Interviewer: The target is a P-II family nitrogen regulator from an Omnitrophica bacterium.

Target sequence: MELLIIILNREDYLQKILSLLVEAGVKGATIINSEGLGHFLAYEVPIFAGLRHLIGERKGANRTILAVIEEEVFSKFKELLHEEEIDFTQSQTGIIVTIPIKEVIKHKP

Starting antibody Fv, each chain numbered sequentially: VH: QVQLVQSGAEVKKPGSSVKVSCKASGYDFKYPRIHWVRQAPGQGLEWMGWIFSEYGLTQYNEKFKGRVTITADKSTSTAYMELSSLRSEDTAVYYCARSEKGMAYWGQGTTVTVSS VL: DIQMTQSPSSLSASVGDRVTITCKASQNIYDYVAWYQQKPGKAPKSLISSKFSADSGVPSRFSGSGSGTDFTLTISSLQPEDFATYFCQQRIRLPPTFGQGTKVEIK

Structure prediction before any mutation:
């Protein structure tokens, strides 16, 4: 079991990524509205307002997706991302991280 | 060079089943999803489902849920689509298609005719 | 399901004409649209699978445009081999759905 964490800066990818998670067999996911540090500094701290042209004209809000998954689901998801040409190594896309889970307590149907 | 070769035309009676095959040949394999799409005479295209053959993972159009089964045999590089409880409305050309890096390869199609 | 509605359902054109085919999605699909060509008795052929540019091996006279719900396939100078039926498809959600098709006929 792993905790999947997706920090997503590309709003236009959100629906597709959620669809691919479902296709890979994810049973549930939580979507959080979030903000990156660079965006906070550029728009909320006046001394850093000059950063706005460095981080582009995009809204700085991003999305964070959390899911508890089996390792097989993550393997399928990565392959589906590749097939759909969604590449997190590209600038301004985001980060995918998995963390091993020691223990899970949840409803078992 | 990848080719998708489908089984031949079939004539079936209402209430029966059909199983169409799709064999990849000349295949330089990378984890492809195989889609099944049908086209009734004079009609548009209708997606039926796909299989990710490496894992046996499938997704189906809810319209066909309970009637369609998609399988694969990795040893022969062949995918199968079986449609049960056939009706006259299932008369169509059935295609398999592969999608990779935003490109699609299509089989030649298999005509299935359902008549009494 | 996301409905894709094409217009026109058919058109007549001459070699050399500029042809446009439109496709409207029932909800926002961003730019997740694909375009296919189908000749009588043949399987569909992918023209544009992503980003509105013609796929590899497809003539550059084919291009896509649009965003959100409204999309256009353009053939900049119609050739004799382009007389066919054209379909749009949304690729954002399952089930992927196709437009009803646009038949391009010789005038």
């Amino acid at each position: 079991m792993e905790l999947l964490i997706i920090i997503l800066n590309r709003e236009d990818y959100l629906q597709k990524i959620l669809s691919l998670l479902v296709e890979a067999g994810v049973k549930g996911a939580t979507i959080i509205n979030s903000e990156g540090l660079g965006h906070f500094l550029a728009y909320e701290v006046p001394i850093f307002a000059g950063l706005r042209h460095l981080i582009g004209e995009r809204k700085g809000a991003n999305r964070t997706i959390l899911a508890v998954i089996e390792e097989e689901v993550f393997s399928k998801f990565k392959e589906l991302l590749h097939e759909e040409e969604i590449d997190f190594t590209q600038s301004q896309t985001g980060i995918i991280v998995t963390i091993p889970i020691k223990e899970v307590i949840k409803h078992k149907p | 060079q990848v080719q998708l070769v489908q089984s031949g035309a079939e004539v079936k009676k209402p209430g029966s089943s059909v199983k169409v095959s799709c064999k990849a040949s000349g295949y330089d394999f990378k984890y492809p999803r195989i889609h099944w799409v049908r086209q009734a005479p004079g009609q548009g295209l209708e997606w039926m489902g796909w299989i990710f053959s490496e894992y046996g993972l499938t997704q189906y159009n809810e319209k066909f849920k309970g009637r369609v089964t998609i399988t694969a045999d990795k040893s022969t590089s062949t995918a199968y689509m079986e449609l049960s409880s056939l009706r006259s409305e299932d008369t169509a050309v059935y295609y398999c298609a592969r999608s990779e890096k935003g490109m699609a390869y299509w089989g030649q199609g298999t005509t299935v005719t359902v008549s009494s | 399901d996301i409905q894709m509605t094409q217009s026109p359902s058919s058109l007549s054109a001459s070699v050399g004409d500029r042809v446009t085919i439109t496709c409207k999605a029932s909800q926002n699909i961003y730019d997740y649209v694909a375009w296919y060509q189908q000749k009588p008795g043949k399987a569909p052929k992918s023209l544009i699978s992503s980003k509105f540019s013609a796929d590899s091996g497809v003539p550059s006279r084919f291009s896509g445009s649009g965003s959100g719900t409204d999309f256009t396939l353009t053939i900049s100078s119609l050739q004799p081999e382009d007389f066919a039926t054209y379909f749009c498809q949304q690729r954002i959600r399952l089930p992927p759905t196709f437009g009803q098709g646009t038949k391009v006929e010789i005038k």

Designer: Every structure and binding outcome here is computed rather than measured.

Interviewer: In the first trial, would heavy L57Y leave binding unaffected?

Designer: No, predicted binding rises sharply. The starting design has no reliable pose, whereas heavy Y57 rests against target K76. The broad ring plausibly gives the lysine's long chain a surface to lie on. This becomes the parent sequence, the best so far, on which the next trial builds.

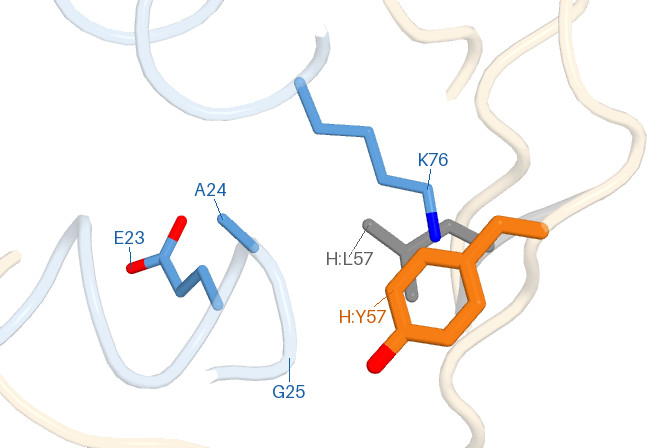
Heavy L57Y near target E23, A24, G25 and K76, with the old side chain gray, the new one orange and target residues blue. In every panel, a dashed line is a polar contact in that particular model; the description keeps to bonds found in a majority of the models.

Interviewer: Would light D31Q raise or lower binding?

Designer: Raise it, the model predicts. The aspartate in CDR-L1 makes no lasting contact, while glutamine hydrogen-bonds to the backbone of target D12. Removing a negative charge near that acid may also help. The substitution is kept.

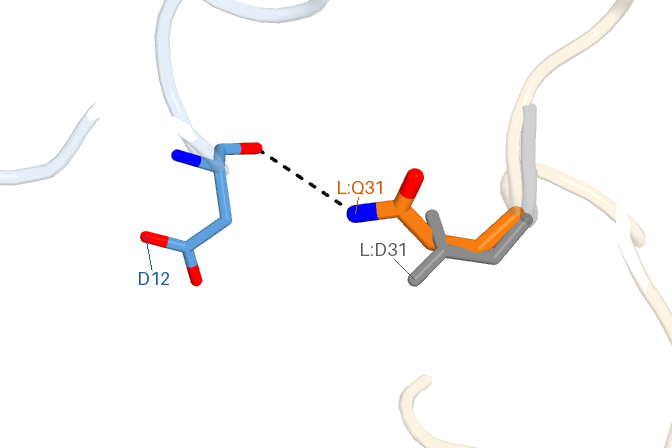
Light D31Q beside target D12.

Interviewer: Is heavy Y55L an upgrade?

Designer: No, it's a large predicted downgrade. This CDR-H2 tyrosine lies against target E72, S75 and K76 and hydrogen-bonds to E79. Leucine still touches the last three but loses E72 and the hydrogen bond, suggesting it covers this helix less well.

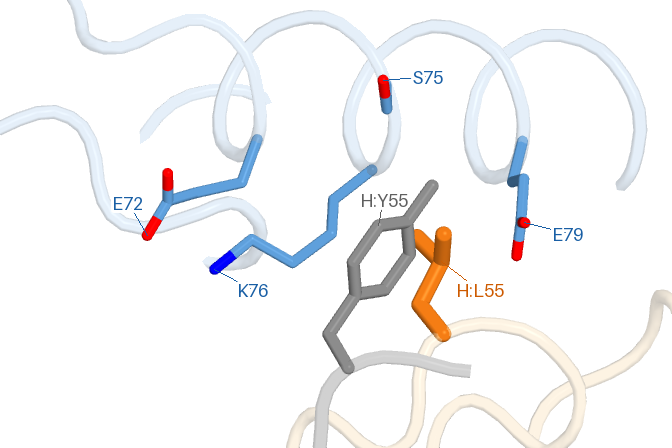
Heavy Y55L with target E72, S75, K76 and E79.

Interviewer: Any penalty from heavy F52I, Y55G and G102P together?

Designer: Yes, a large one is predicted. Heavy F52 sits against target K76 and L80, whereas isoleucine only grazes L80. Glycine gives up the contacts of heavy Y55. Proline, lacking an amide hydrogen, loses heavy G102's backbone bond to target E83. The blame can't be divided among them.

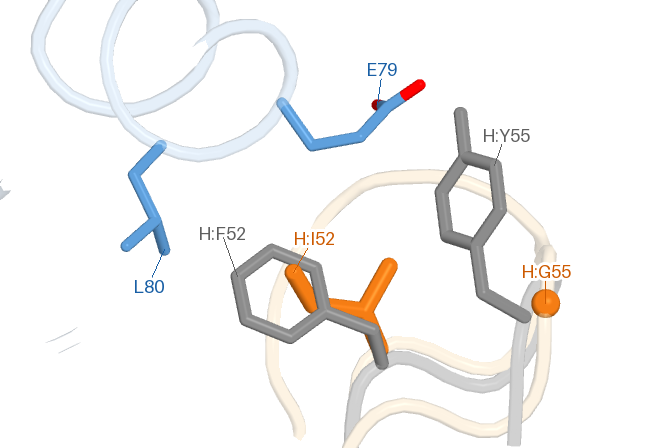
Heavy Y55G and F52I near target E79 and L80, with the old binder laid onto the new pose.

Interviewer: Does light Y32R outperform the parent sequence?

Designer: No, it's predicted to underperform badly. The tyrosine hydrogen-bonds to target D12's backbone and leans on K16; with arginine, no dependable pose emerges. Replacing a ring with a positive charge beside that lysine is a likely cause.

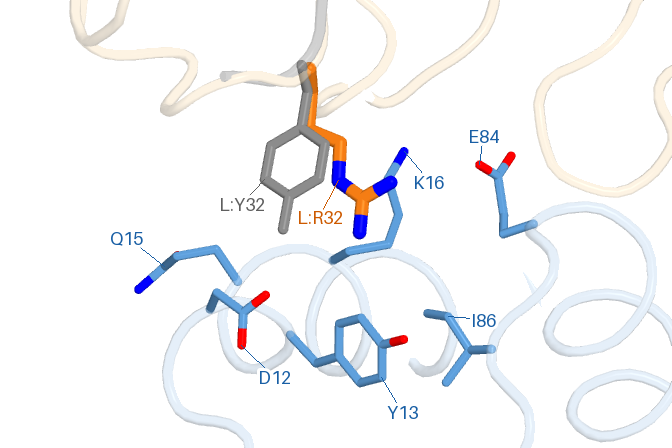
Light Y32R laid onto the earlier pose, with target D12, Y13, Q15, K16, E84 and I86.

Interviewer: Would heavy Y31H and Y55T with light Y32Q leave binding unchanged?

Designer: No, predicted binding drops steeply, and the pose becomes uncertain. Heavy Y31 only brushes target E79, but the other two tyrosines both pack and hydrogen-bond. Losing those rings probably matters, though neither is isolated here.

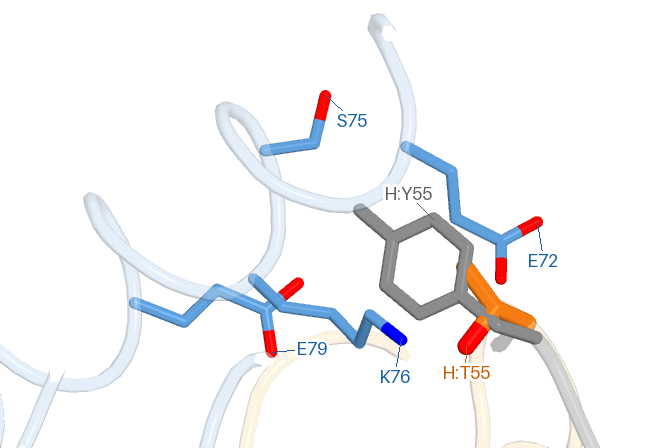
Heavy Y55T laid onto the earlier pose, with target E72, S75, K76 and E79.

Interviewer: Which way do heavy Y31R and Y55L with light Y32F move binding?

Designer: Down, the model predicts. Heavy R31 scarcely reaches target E83, and heavy L55 retains only K76. Light F32 loses the bond to target D12 but packs against Y13 and K16. The drop is smaller than with heavy Y55L alone, so the other substitutions may partly compensate.

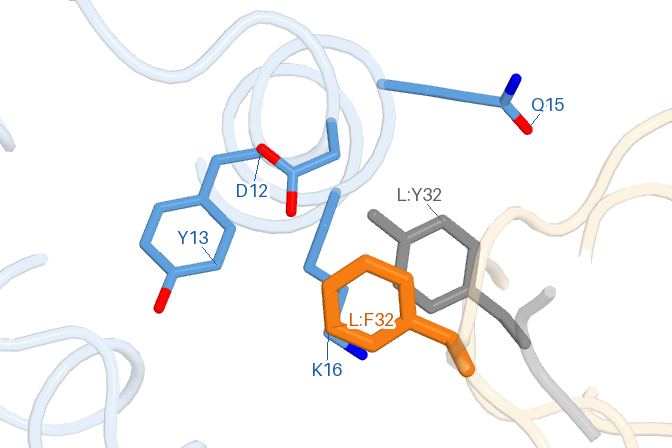
Light Y32F with target D12, Y13, Q15 and K16.

Interviewer: Are heavy R33M and E100Y with light Y30T an upgrade?

Designer: No, a large predicted downgrade, with no trustworthy pose. Heavy R33 forms salt bridges with target E23 and E83, which methionine cannot do. That is my main suspect, but light Y30's packing against target Q15 and heavy E100's faint contact with E83 are altered too.

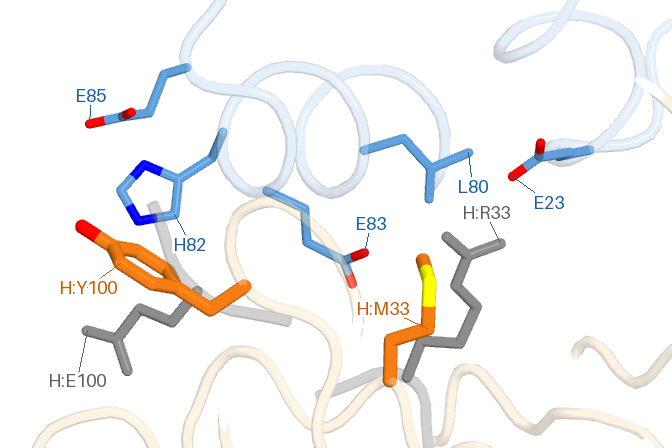
Heavy R33M and E100Y laid onto the earlier pose, with target E23, L80, H82, E83 and E85.

Interviewer: Is there a penalty for heavy F52W and E100P with light R91T?

Designer: Yes, a predicted penalty. Heavy W52 keeps target K76 and L80 and adds a hydrogen bond to E79, while heavy P100 remains peripheral. Light T91 keeps the backbone bond to target K16 but forfeits the arginine's salt bridge to E84. That loss may outweigh the gain, though other contacts shift too.

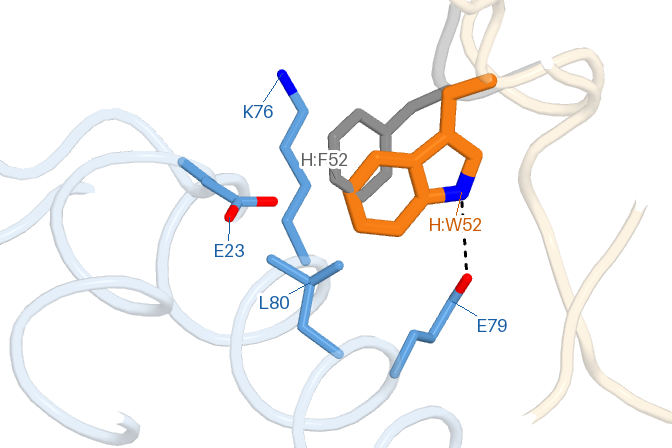
Heavy F52W with target E23, K76, E79 and L80.

Interviewer: Does heavy G102R with light Y30Q and Y32D beat the parent sequence?

Designer: No, it falls far short in the prediction, and no pose is convincing. The light chain loses rings that lie against target Q15 and K16 and gains an acid near D12. Arginine might also crowd the backbone contact between heavy G102 and target E83. Any of these could contribute.

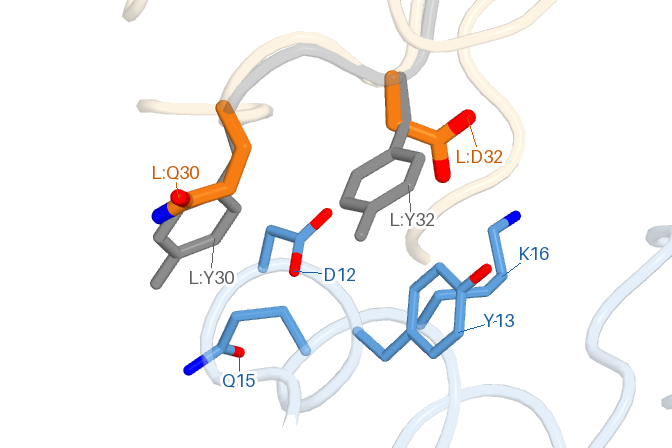
Light Y32D and Y30Q laid onto the earlier pose, with target D12, Y13, Q15 and K16.

Interviewer: Would heavy Y55F with light Y32W and I92L leave binding unaffected?

Designer: No, predicted binding rises. Heavy F55 still covers target E72, S75 and K76 without the bond to E79, suggesting the ring matters more than the hydroxyl. Light W32 trades the bond to target D12 for packing against Y13, and retains K16. Light L92, like isoleucine, contacts target Q15, K16 and S19. Heavy R33 also gains contacts with target E83. No single substitution earns the credit, and all three enter the parent sequence.

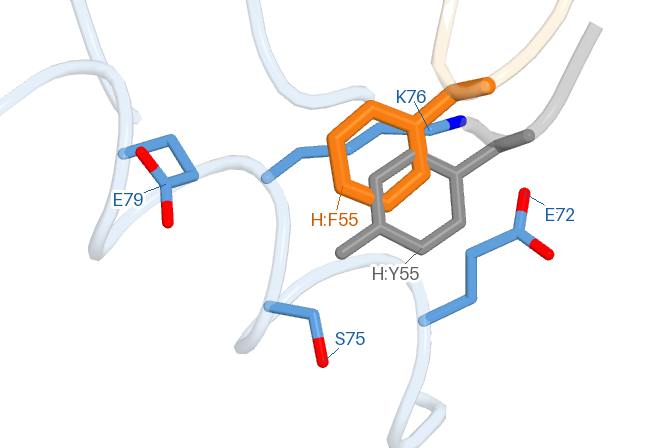
Heavy Y55F with target E72, S75, K76 and E79.

Interviewer: Should heavy F55V raise or lower binding?

Designer: Lower it, by the prediction. Valine holds none of the ring's contacts with target E72, S75 and K76. Together with the leucine result, this suggests that the position needs an aromatic's reach and flat face, beyond simple hydrophobicity.

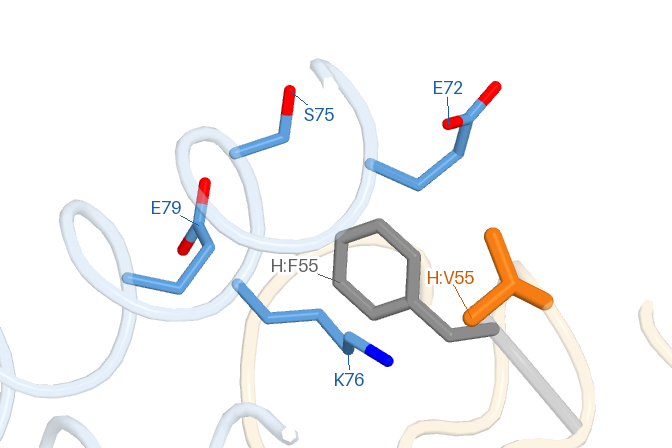
Heavy F55V with target E72, S75, K76 and E79.

Interviewer: Are heavy E54K and K101A with light Y30V an upgrade?

Designer: Yes, a predicted upgrade. Heavy E54 has no stable contact, whereas lysine forms a salt bridge with target E79, suiting this acidic helix. Heavy A101 gives up a salt bridge to target E85 but keeps its backbone bond to E83. Light V30 touches target D12 as well as Q15, and heavy R33 gains a bridge to target E84. The charge reversal is an appealing explanation, but it isn't tested alone. All three carry forward.

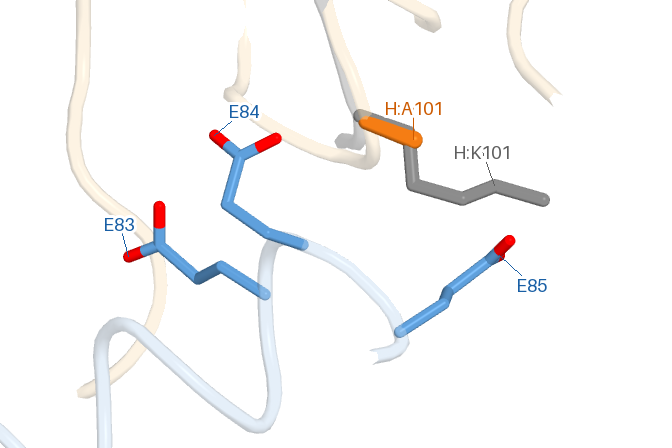
Heavy K101A with target E83, E84 and E85.

Interviewer: Any penalty from heavy R33K?

Designer: Yes, the model predicts one. Lysine preserves the salt bridges to target E23 and E83, but loses the one to E84 and the backbone bond to E83. Arginine's broad guanidinium group seems better able to span several acids.

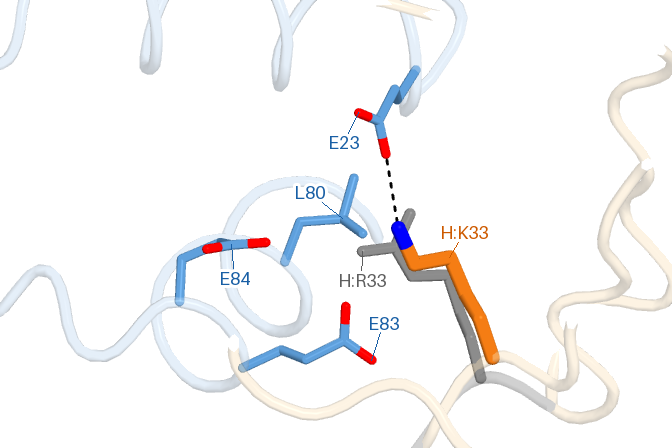
Heavy R33K with target E23, L80, E83 and E84.

Interviewer: Does light L92R outperform the parent sequence?

Designer: No, it's predicted to do far worse, with no reliable pose. This CDR-L3 leucine nestles against target Q15 and K16 while its backbone bonds to S19. Arginine probably brings too much length and positive charge next to that lysine.

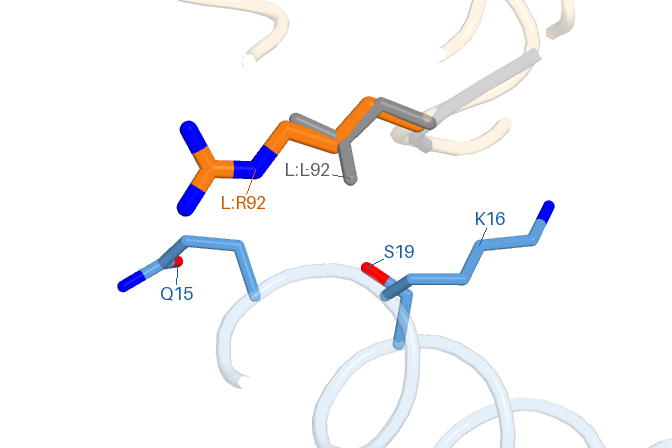
Light L92R laid onto the earlier pose, with target Q15, K16 and S19.

Interviewer: Would heavy Y31L and R33E with light R91L leave binding unchanged?

Designer: No, predicted binding falls sharply, and the pose is unresolved. Heavy E33 would face target E23, E83 and E84, presumably turning attraction into repulsion. Light R91's bridge to target E84 and heavy Y31's ring against E79 also go, so the cause may be shared.

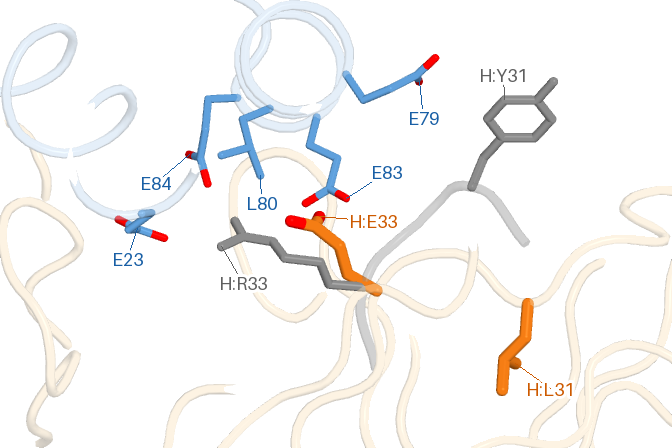
Heavy R33E and Y31L laid onto the earlier pose, with target E23, E79, L80, E83 and E84.

Interviewer: Would heavy A101S raise or lower binding?

Designer: Neither; predicted binding stays about the same. Serine loses alanine's packing against target E85 but retains the backbone bond to E83, which suggests this CDR-H3 position works mainly through its backbone. Alanine stays.

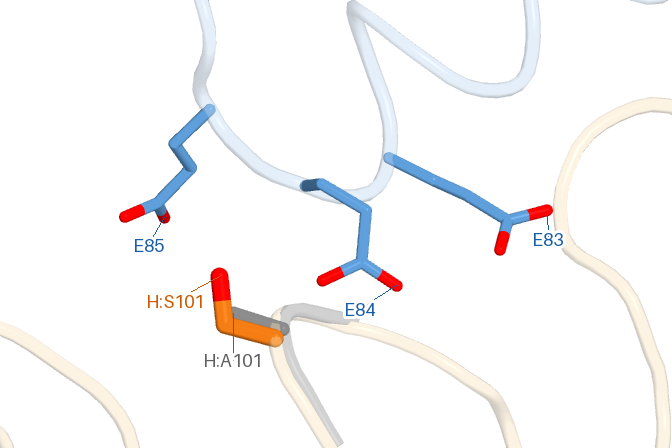
Heavy A101S with target E83, E84 and E85.

Interviewer: Which design comes out best overall?

Designer: The one carrying heavy E54K, Y55F, L57Y and K101A with light Y30V, D31Q, Y32W and I92L. It has a confidently modelled interface and far better predicted binding than the start.

Final sequence: VH: QVQLVQSGAEVKKPGSSVKVSCKASGYDFKYPRIHWVRQAPGQGLEWMGWIFSKFGYTQYNEKFKGRVTITADKSTSTAYMELSSLRSEDTAVYYCARSEAGMAYWGQGTTVTVSS VL: DIQMTQSPSSLSASVGDRVTITCKASQNIVQWVAWYQQKPGKAPKSLISSKFSADSGVPSRFSGSGSGTDFTLTISSLQPEDFATYFCQQRLRLPPTFGQGTKVEIK

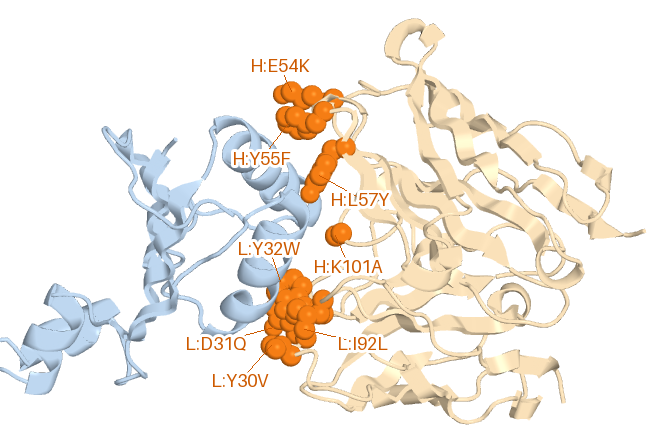
The whole final complex, with the target pale blue, the binder pale orange and side chains that differ from the start as orange spheres.

Interviewer: What does this target want from a binder?

Designer: The predictions favor positive charge facing its acids: arginine at heavy 33 for target E23, E83 and E84, probably supported by light R91 at E84 and heavy K54 at E79. They favor aromatics at heavy 52, 55 and 57 around target K76, with a backbone bond from CDR-H3 to target E83. Near target D12 to K16, they favor uncharged light-chain residues: glutamine at 31, an aromatic at 32, and leucine or isoleucine at 92.

They disfavor aliphatic or small residues at heavy 55, even lysine in place of heavy R33, an acid at light 31, and arginine at light 32 or 92, beside target K16.